User: How does this 68-residue minibinder sit on its target, a TFIIS central domain-containing protein from Cunninghamellaceae?

Target: MSDTIRQKSTELLQHALGENERLAREIEQAIFDLNPQTDDAAYKNAIRSHVFNLKDPSNPSLKEKVLAGTIDPLWFAEMDANAMASLDRRQSNEILRRSSLLDSLDTEQAKPMKRDLDDPDGYHD

Starting design: DAEEELEELREKLEKMSPAGRAYVGSLLRAYFTEALEDYGDDGFDQFEEIYDEVIAKVLSALRERENN

Expert: The binder's second and third helices lay Leu28, Phe32, Leu36, Phe44, Phe47 and Tyr51 against a helical target surface around Arg48 and Phe52. Leucines from its first helix join Leu28 and Ile55 around Pro57 in a target loop. Binder Arg29 forms a salt bridge with target Asp56 but also lies near the positively charged target Arg89. All structures and binding effects here are computed rather than measured, and may be mistaken.

User: What does the binder substitution Y23F do?

Expert: Predicted binding is essentially unchanged. Neither ring at this second-helix position holds a steady contact with the target, so the hydroxyl appears dispensable. The starting design remains the incumbent, the best so far.

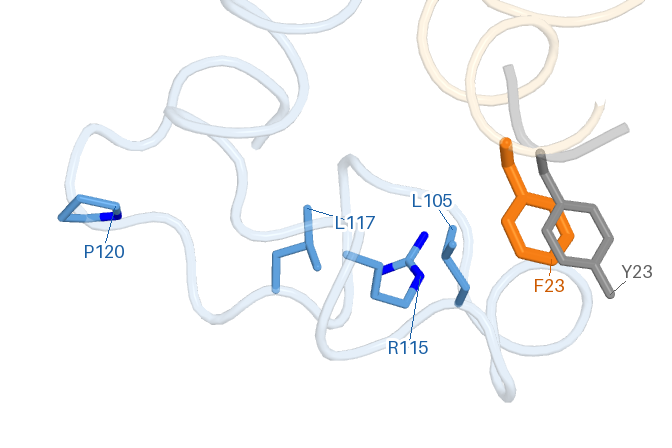
Y23F, with the old side chain in gray, the new one in orange, and target Leu105, Arg115, Leu117 and Pro120 in blue. Here and below, any dashes link polar atoms that lie close in one sampled model; a bond that most other predictions lack is treated as absent in the text.

User: And G25A, in the same helix?

Expert: Predicted binding stays about the same. Alanine, like glycine, only grazes target Ser58. The binder shifts, and its Arg29 trades packing against target Ala85 for a hydrogen bond to target Asn82, with no evident net benefit.

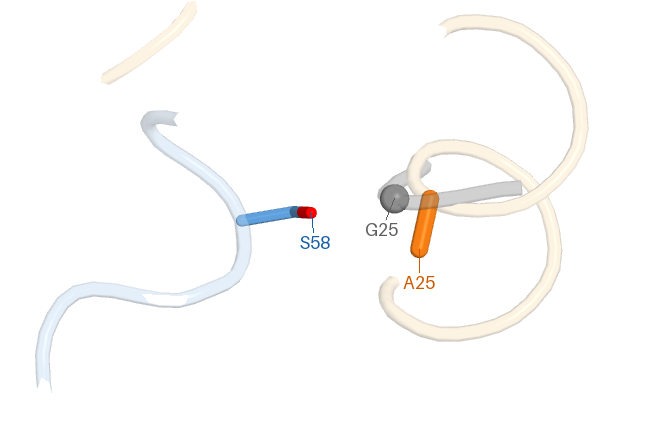
G25A beside target Ser58.

User: What about F47Y in the third helix?

Expert: This variant is a poorer predicted binder. Phenylalanine nestles among target Leu12, Arg48, Val51, Phe52 and Lys55. Tyrosine gains a hydrogen bond to the Phe52 backbone but loses the Lys55 contact. That bond may not repay the cost of fitting a polar hydroxyl into largely nonpolar surroundings.

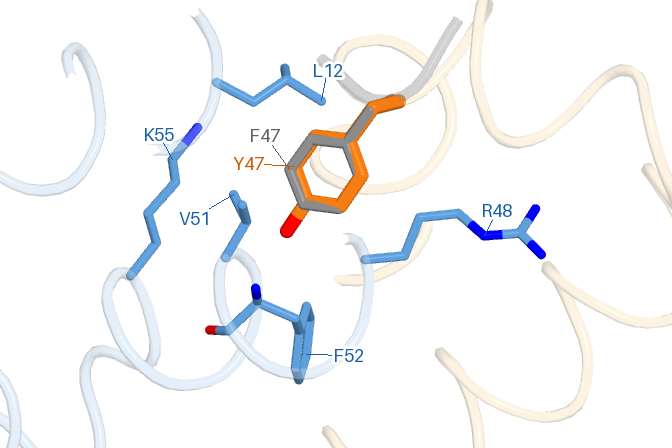
F47Y among target Leu12, Arg48, Val51, Phe52 and Lys55.

User: How does F47G compare with the incumbent?

Expert: Predicted binding is weaker. Glycine has no side chain and retains none of the ring's steady contacts. Together with the tyrosine result, this suggests that the site needs nonpolar bulk.

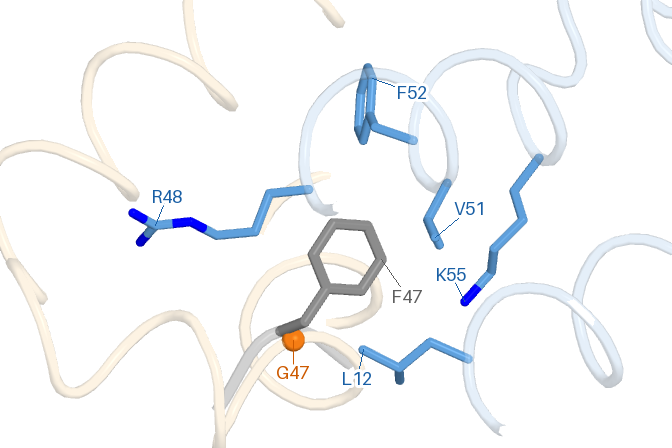
F47G among target Leu12, Arg48, Val51, Phe52 and Lys55.

User: What happens with Y23D?

Expert: There is little change in predicted binding. Aspartate is smaller and negatively charged, yet like tyrosine it finds no lasting partner on the target. That probably explains why this position accepts such different chemistries.

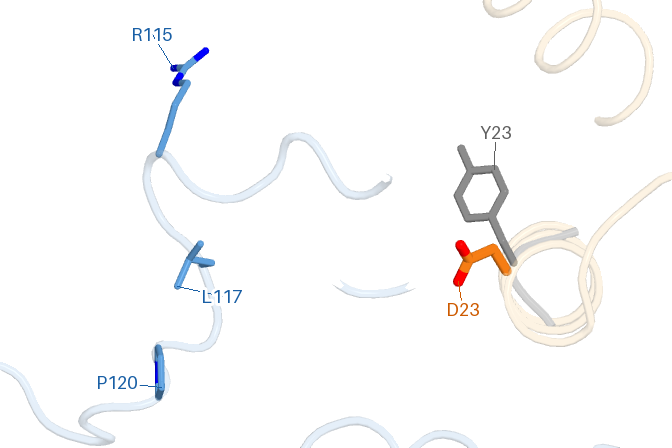
Y23D with target Arg115, Leu117 and Pro120.

User: And L13K, in the first helix?

Expert: It is predicted to weaken binding greatly. Leucine rests against target Pro57 and Ser58. Lysine still meets Ser58, but exchanges packing on Pro57 for a hydrogen bond to its backbone, and binder Ile55 loses that proline too. A charged side chain seems a poor replacement for hydrophobic cover over the proline ring.

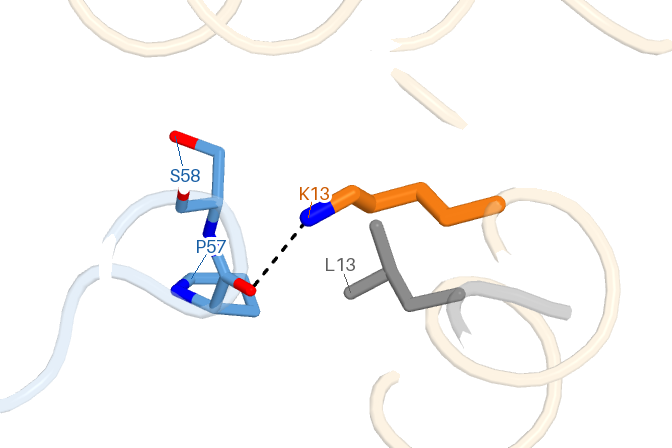
L13K beside target Pro57 and Ser58.

User: How does L36I fare?

Expert: Predicted binding is about level with the incumbent's. Both isomers lean on target Arg48 from the second helix. The pose shifts and binder Arg29 moves clear of target Arg89, but separating those like charges brings no apparent gain.

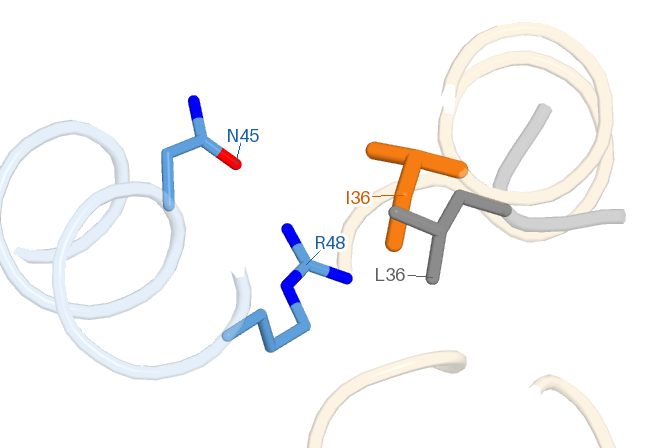
L36I with target Asn45 and Arg48.

User: What does A19V do?

Expert: It leaves predicted binding much as it is. This second-helix alanine only brushes target Ser92 and Leu96, and valine makes no steady contact, so its extra hydrophobic surface seems to go unused.

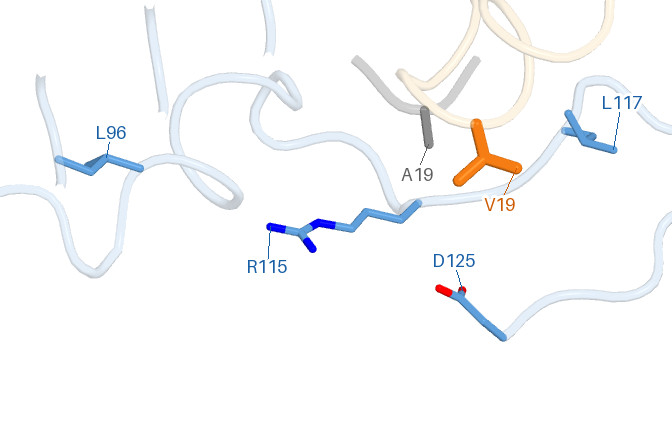
A19V with target Leu96, Arg115, Leu117 and Asp125.

User: And F32L?

Expert: Predicted binding is reduced. From the second helix, phenylalanine spans target Arg48 and Phe52, whereas leucine reaches only Phe52. As the binder resettles, its Arg29, Phe47 and Ile55 lose their packing with target Ala85, Lys55 and Pro57, respectively. Binder Glu48 gains contact with target Leu12 and a hydrogen bond to target His15, apparently too little to compensate.

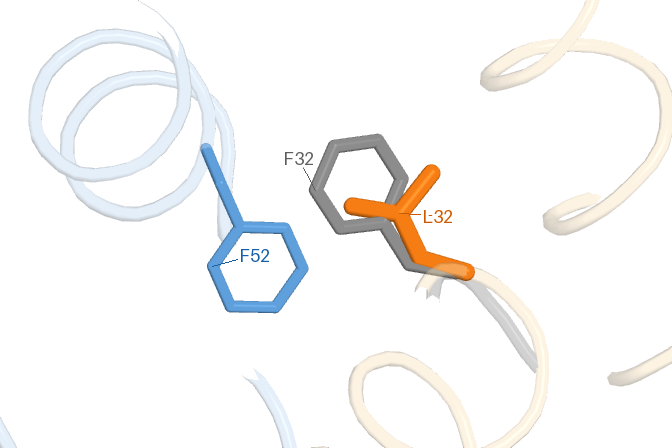
F32L beside target Phe52, with the old binder overlaid on the new pose.

User: What about R10Y?

Expert: Predicted binding is roughly unchanged. Tyrosine settles against target Pro57, which the first-helix arginine only skims. The contacts do not explain why this added packing brings no gain.

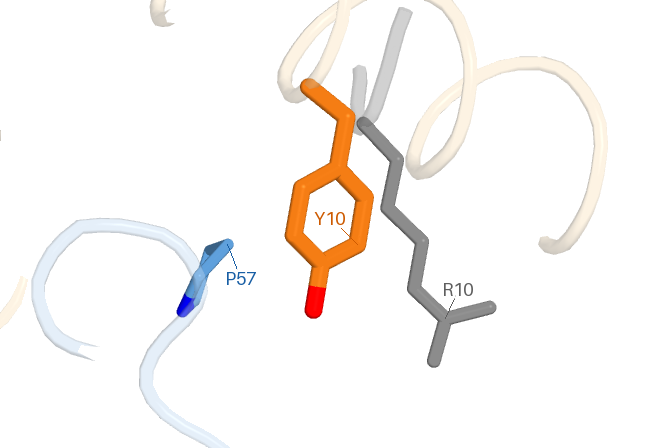
R10Y beside target Pro57.

User: Does R65H make a difference?

Expert: Predicted binding holds about steady. Near the end of the third helix, neither arginine nor histidine engages the target consistently. The starting design is still the incumbent.

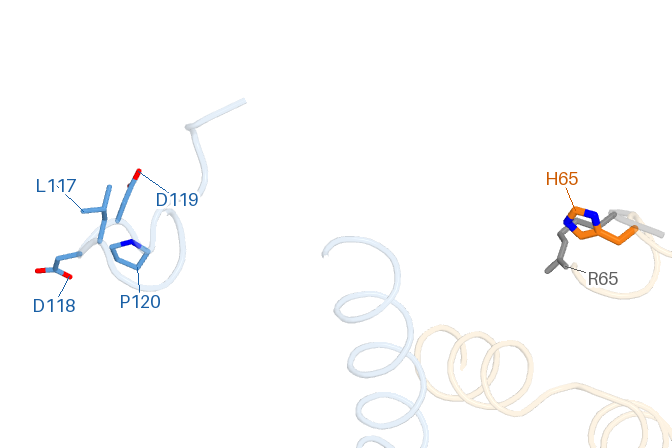
R65H with target Leu117, Asp118, Asp119 and Pro120.

User: How does L36V fare?

Expert: Predicted binding is stronger, and this variant becomes the incumbent. Valine touches target Arg48 just as leucine does. Binder Arg29 moves away from target Arg89, but that also happens with L36I, to no benefit. Isoleucine shares valine's branching, so smaller size may be what helps, though the contacts do not settle it.

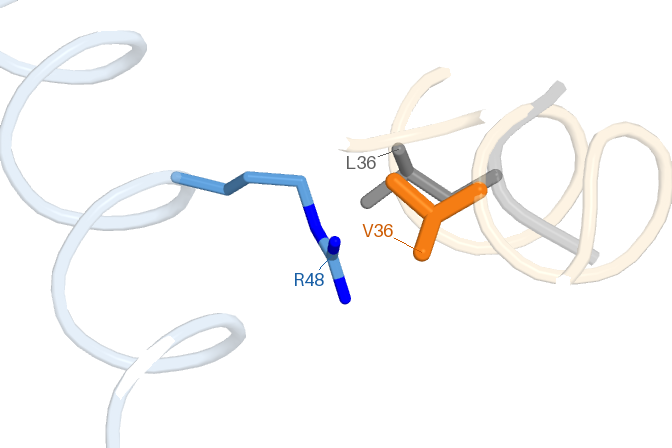
L36V beside target Arg48.

User: With L36V carried forward, what does F32G do?

Expert: It is predicted to weaken binding. Glycine gives up target Arg48 and scarcely reaches target Phe52. Since leucine also falls short here, a broad ring that bridges both residues seems to matter.

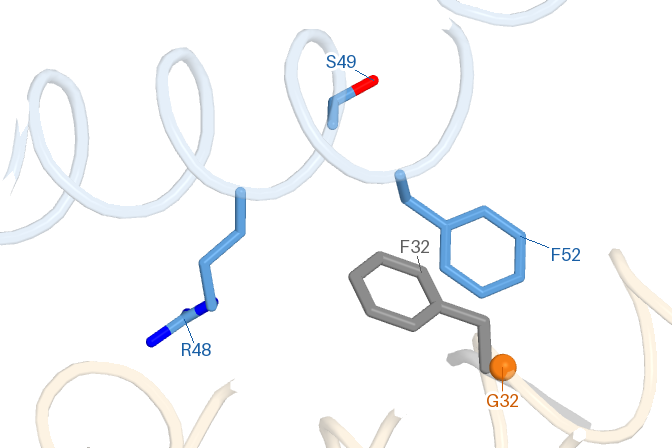
F32G with target Arg48, Ser49 and Phe52.

User: And G43S, in the third helix?

Expert: This is a better predicted binder, so the incumbent now carries L36V+G43S. Glycine hardly meets target Arg48, while serine forms a hydrogen bond to it. Binder Phe44 stops packing against that arginine, but the new polar contact plausibly outweighs the loss.

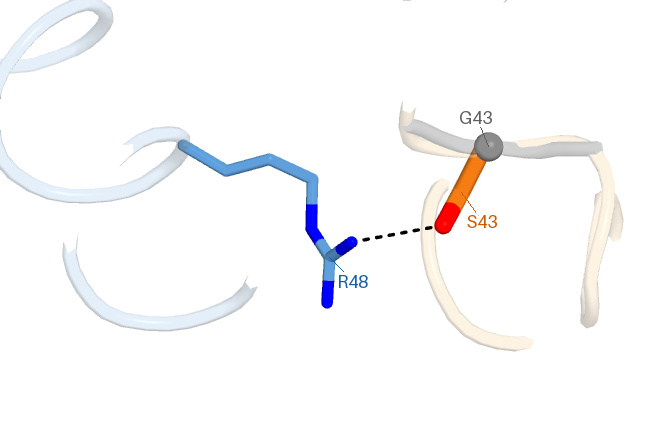
G43S beside target Arg48, with the old binder overlaid on the new pose.

User: What happens with L28P?

Expert: Predicted binding is far weaker. Leucine links target Phe52 and Pro57, whereas the proline variant cannot be placed reliably on the target, leaving its contacts unknown. Proline lacks the backbone NH used in helical hydrogen bonds, so it may distort the second helix as well as remove leucine's packing.

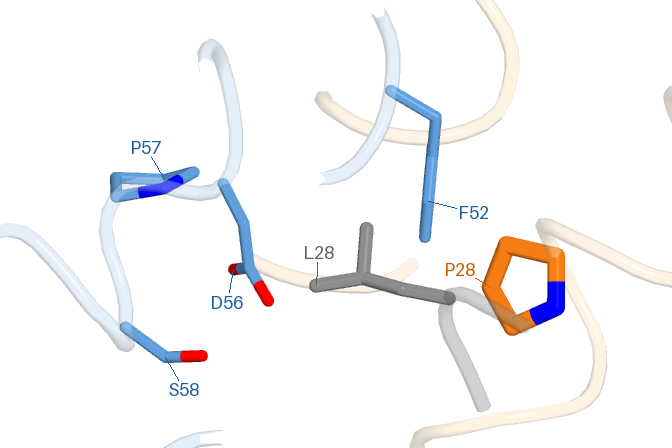
L28P with target Phe52, Asp56, Pro57 and Ser58.

User: What about I50V?

Expert: Predicted binding is practically the same, and the incumbent stays. Neither side chain at this third-helix position has a steady target contact, so trimming one carbon probably costs the interface little.

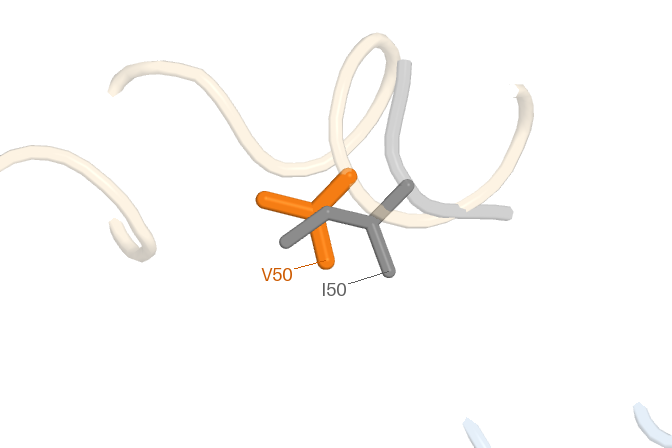
I50V, with no target residue near enough to be drawn.

User: And Y51Q?

Expert: This variant is a much poorer predicted binder. Glutamine still lies against target Phe52 and Lys55 but lacks tyrosine's hydrogen bond to the Lys55 backbone. Along the same helix, binder Phe47 loses target Lys55 and binder Val54 loses target Phe52. The rigid ring may both position the hydrogen bond and support neighbouring packing, which flexible glutamine would do less well.

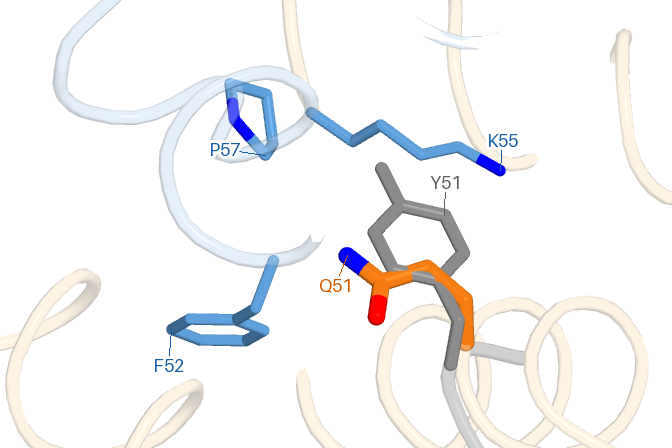
Y51Q with target Phe52, Lys55 and Pro57.

User: Which design comes out best overall?

Expert: It is L36V+G43S, with stronger predicted binding than the starting design and a confidently modelled interface.

Final design: DAEEELEELREKLEKMSPAGRAYVGSLLRAYFTEAVEDYGDDSFDQFEEIYDEVIAKVLSALRERENN

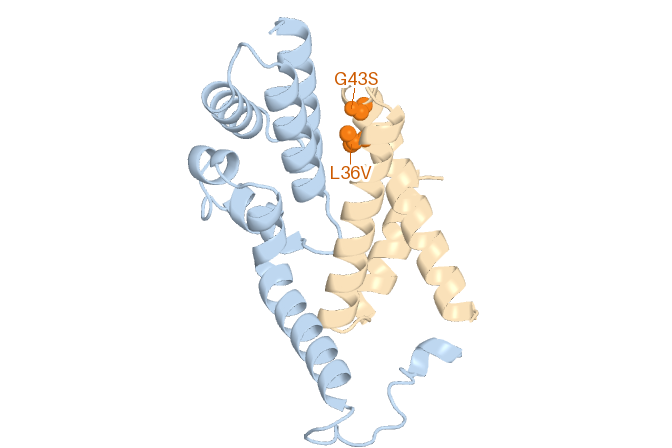
The whole final complex, with the target in pale blue, the binder in pale orange and the side chains that differ from the start as orange spheres.

User: What does this target want from a binder?

Expert: The predictions favor an aromatic core against the target's helices. Binder Phe32 spans target Arg48 and Phe52, binder Phe47 fills the site beside target Leu12 and Val51, and binder Tyr51 hydrogen-bonds to the backbone of target Lys55. Binder Phe44 extends the packing over target Ile5, Lys8, Ser9, Lys44 and Ile47, although no substitution tests it.

Around target Pro57, they favor hydrophobic cover from binder Leu13 and Leu28, alongside the untested Leu6, Leu9 and Ile55. Beside target Arg48, they prefer a compact valine at binder position 36 and a small hydrogen-bonding serine at 43. Binder positions 10, 19, 23, 25, 50 and 65 tolerate the substitutions tried but gain nothing clear. Separating binder Arg29 from target Arg89 seems unnecessary, as they are close in the final design.

The predictions argue against shrinking the binder's rings at 32 and 47, adding a hydroxyl at 47, or placing lysine at 13, proline at 28 or glutamine at 51. A new hydrogen bond is best weighed against the packing it displaces: the trade is predicted to pay at binder position 43, but not at 13 or 47.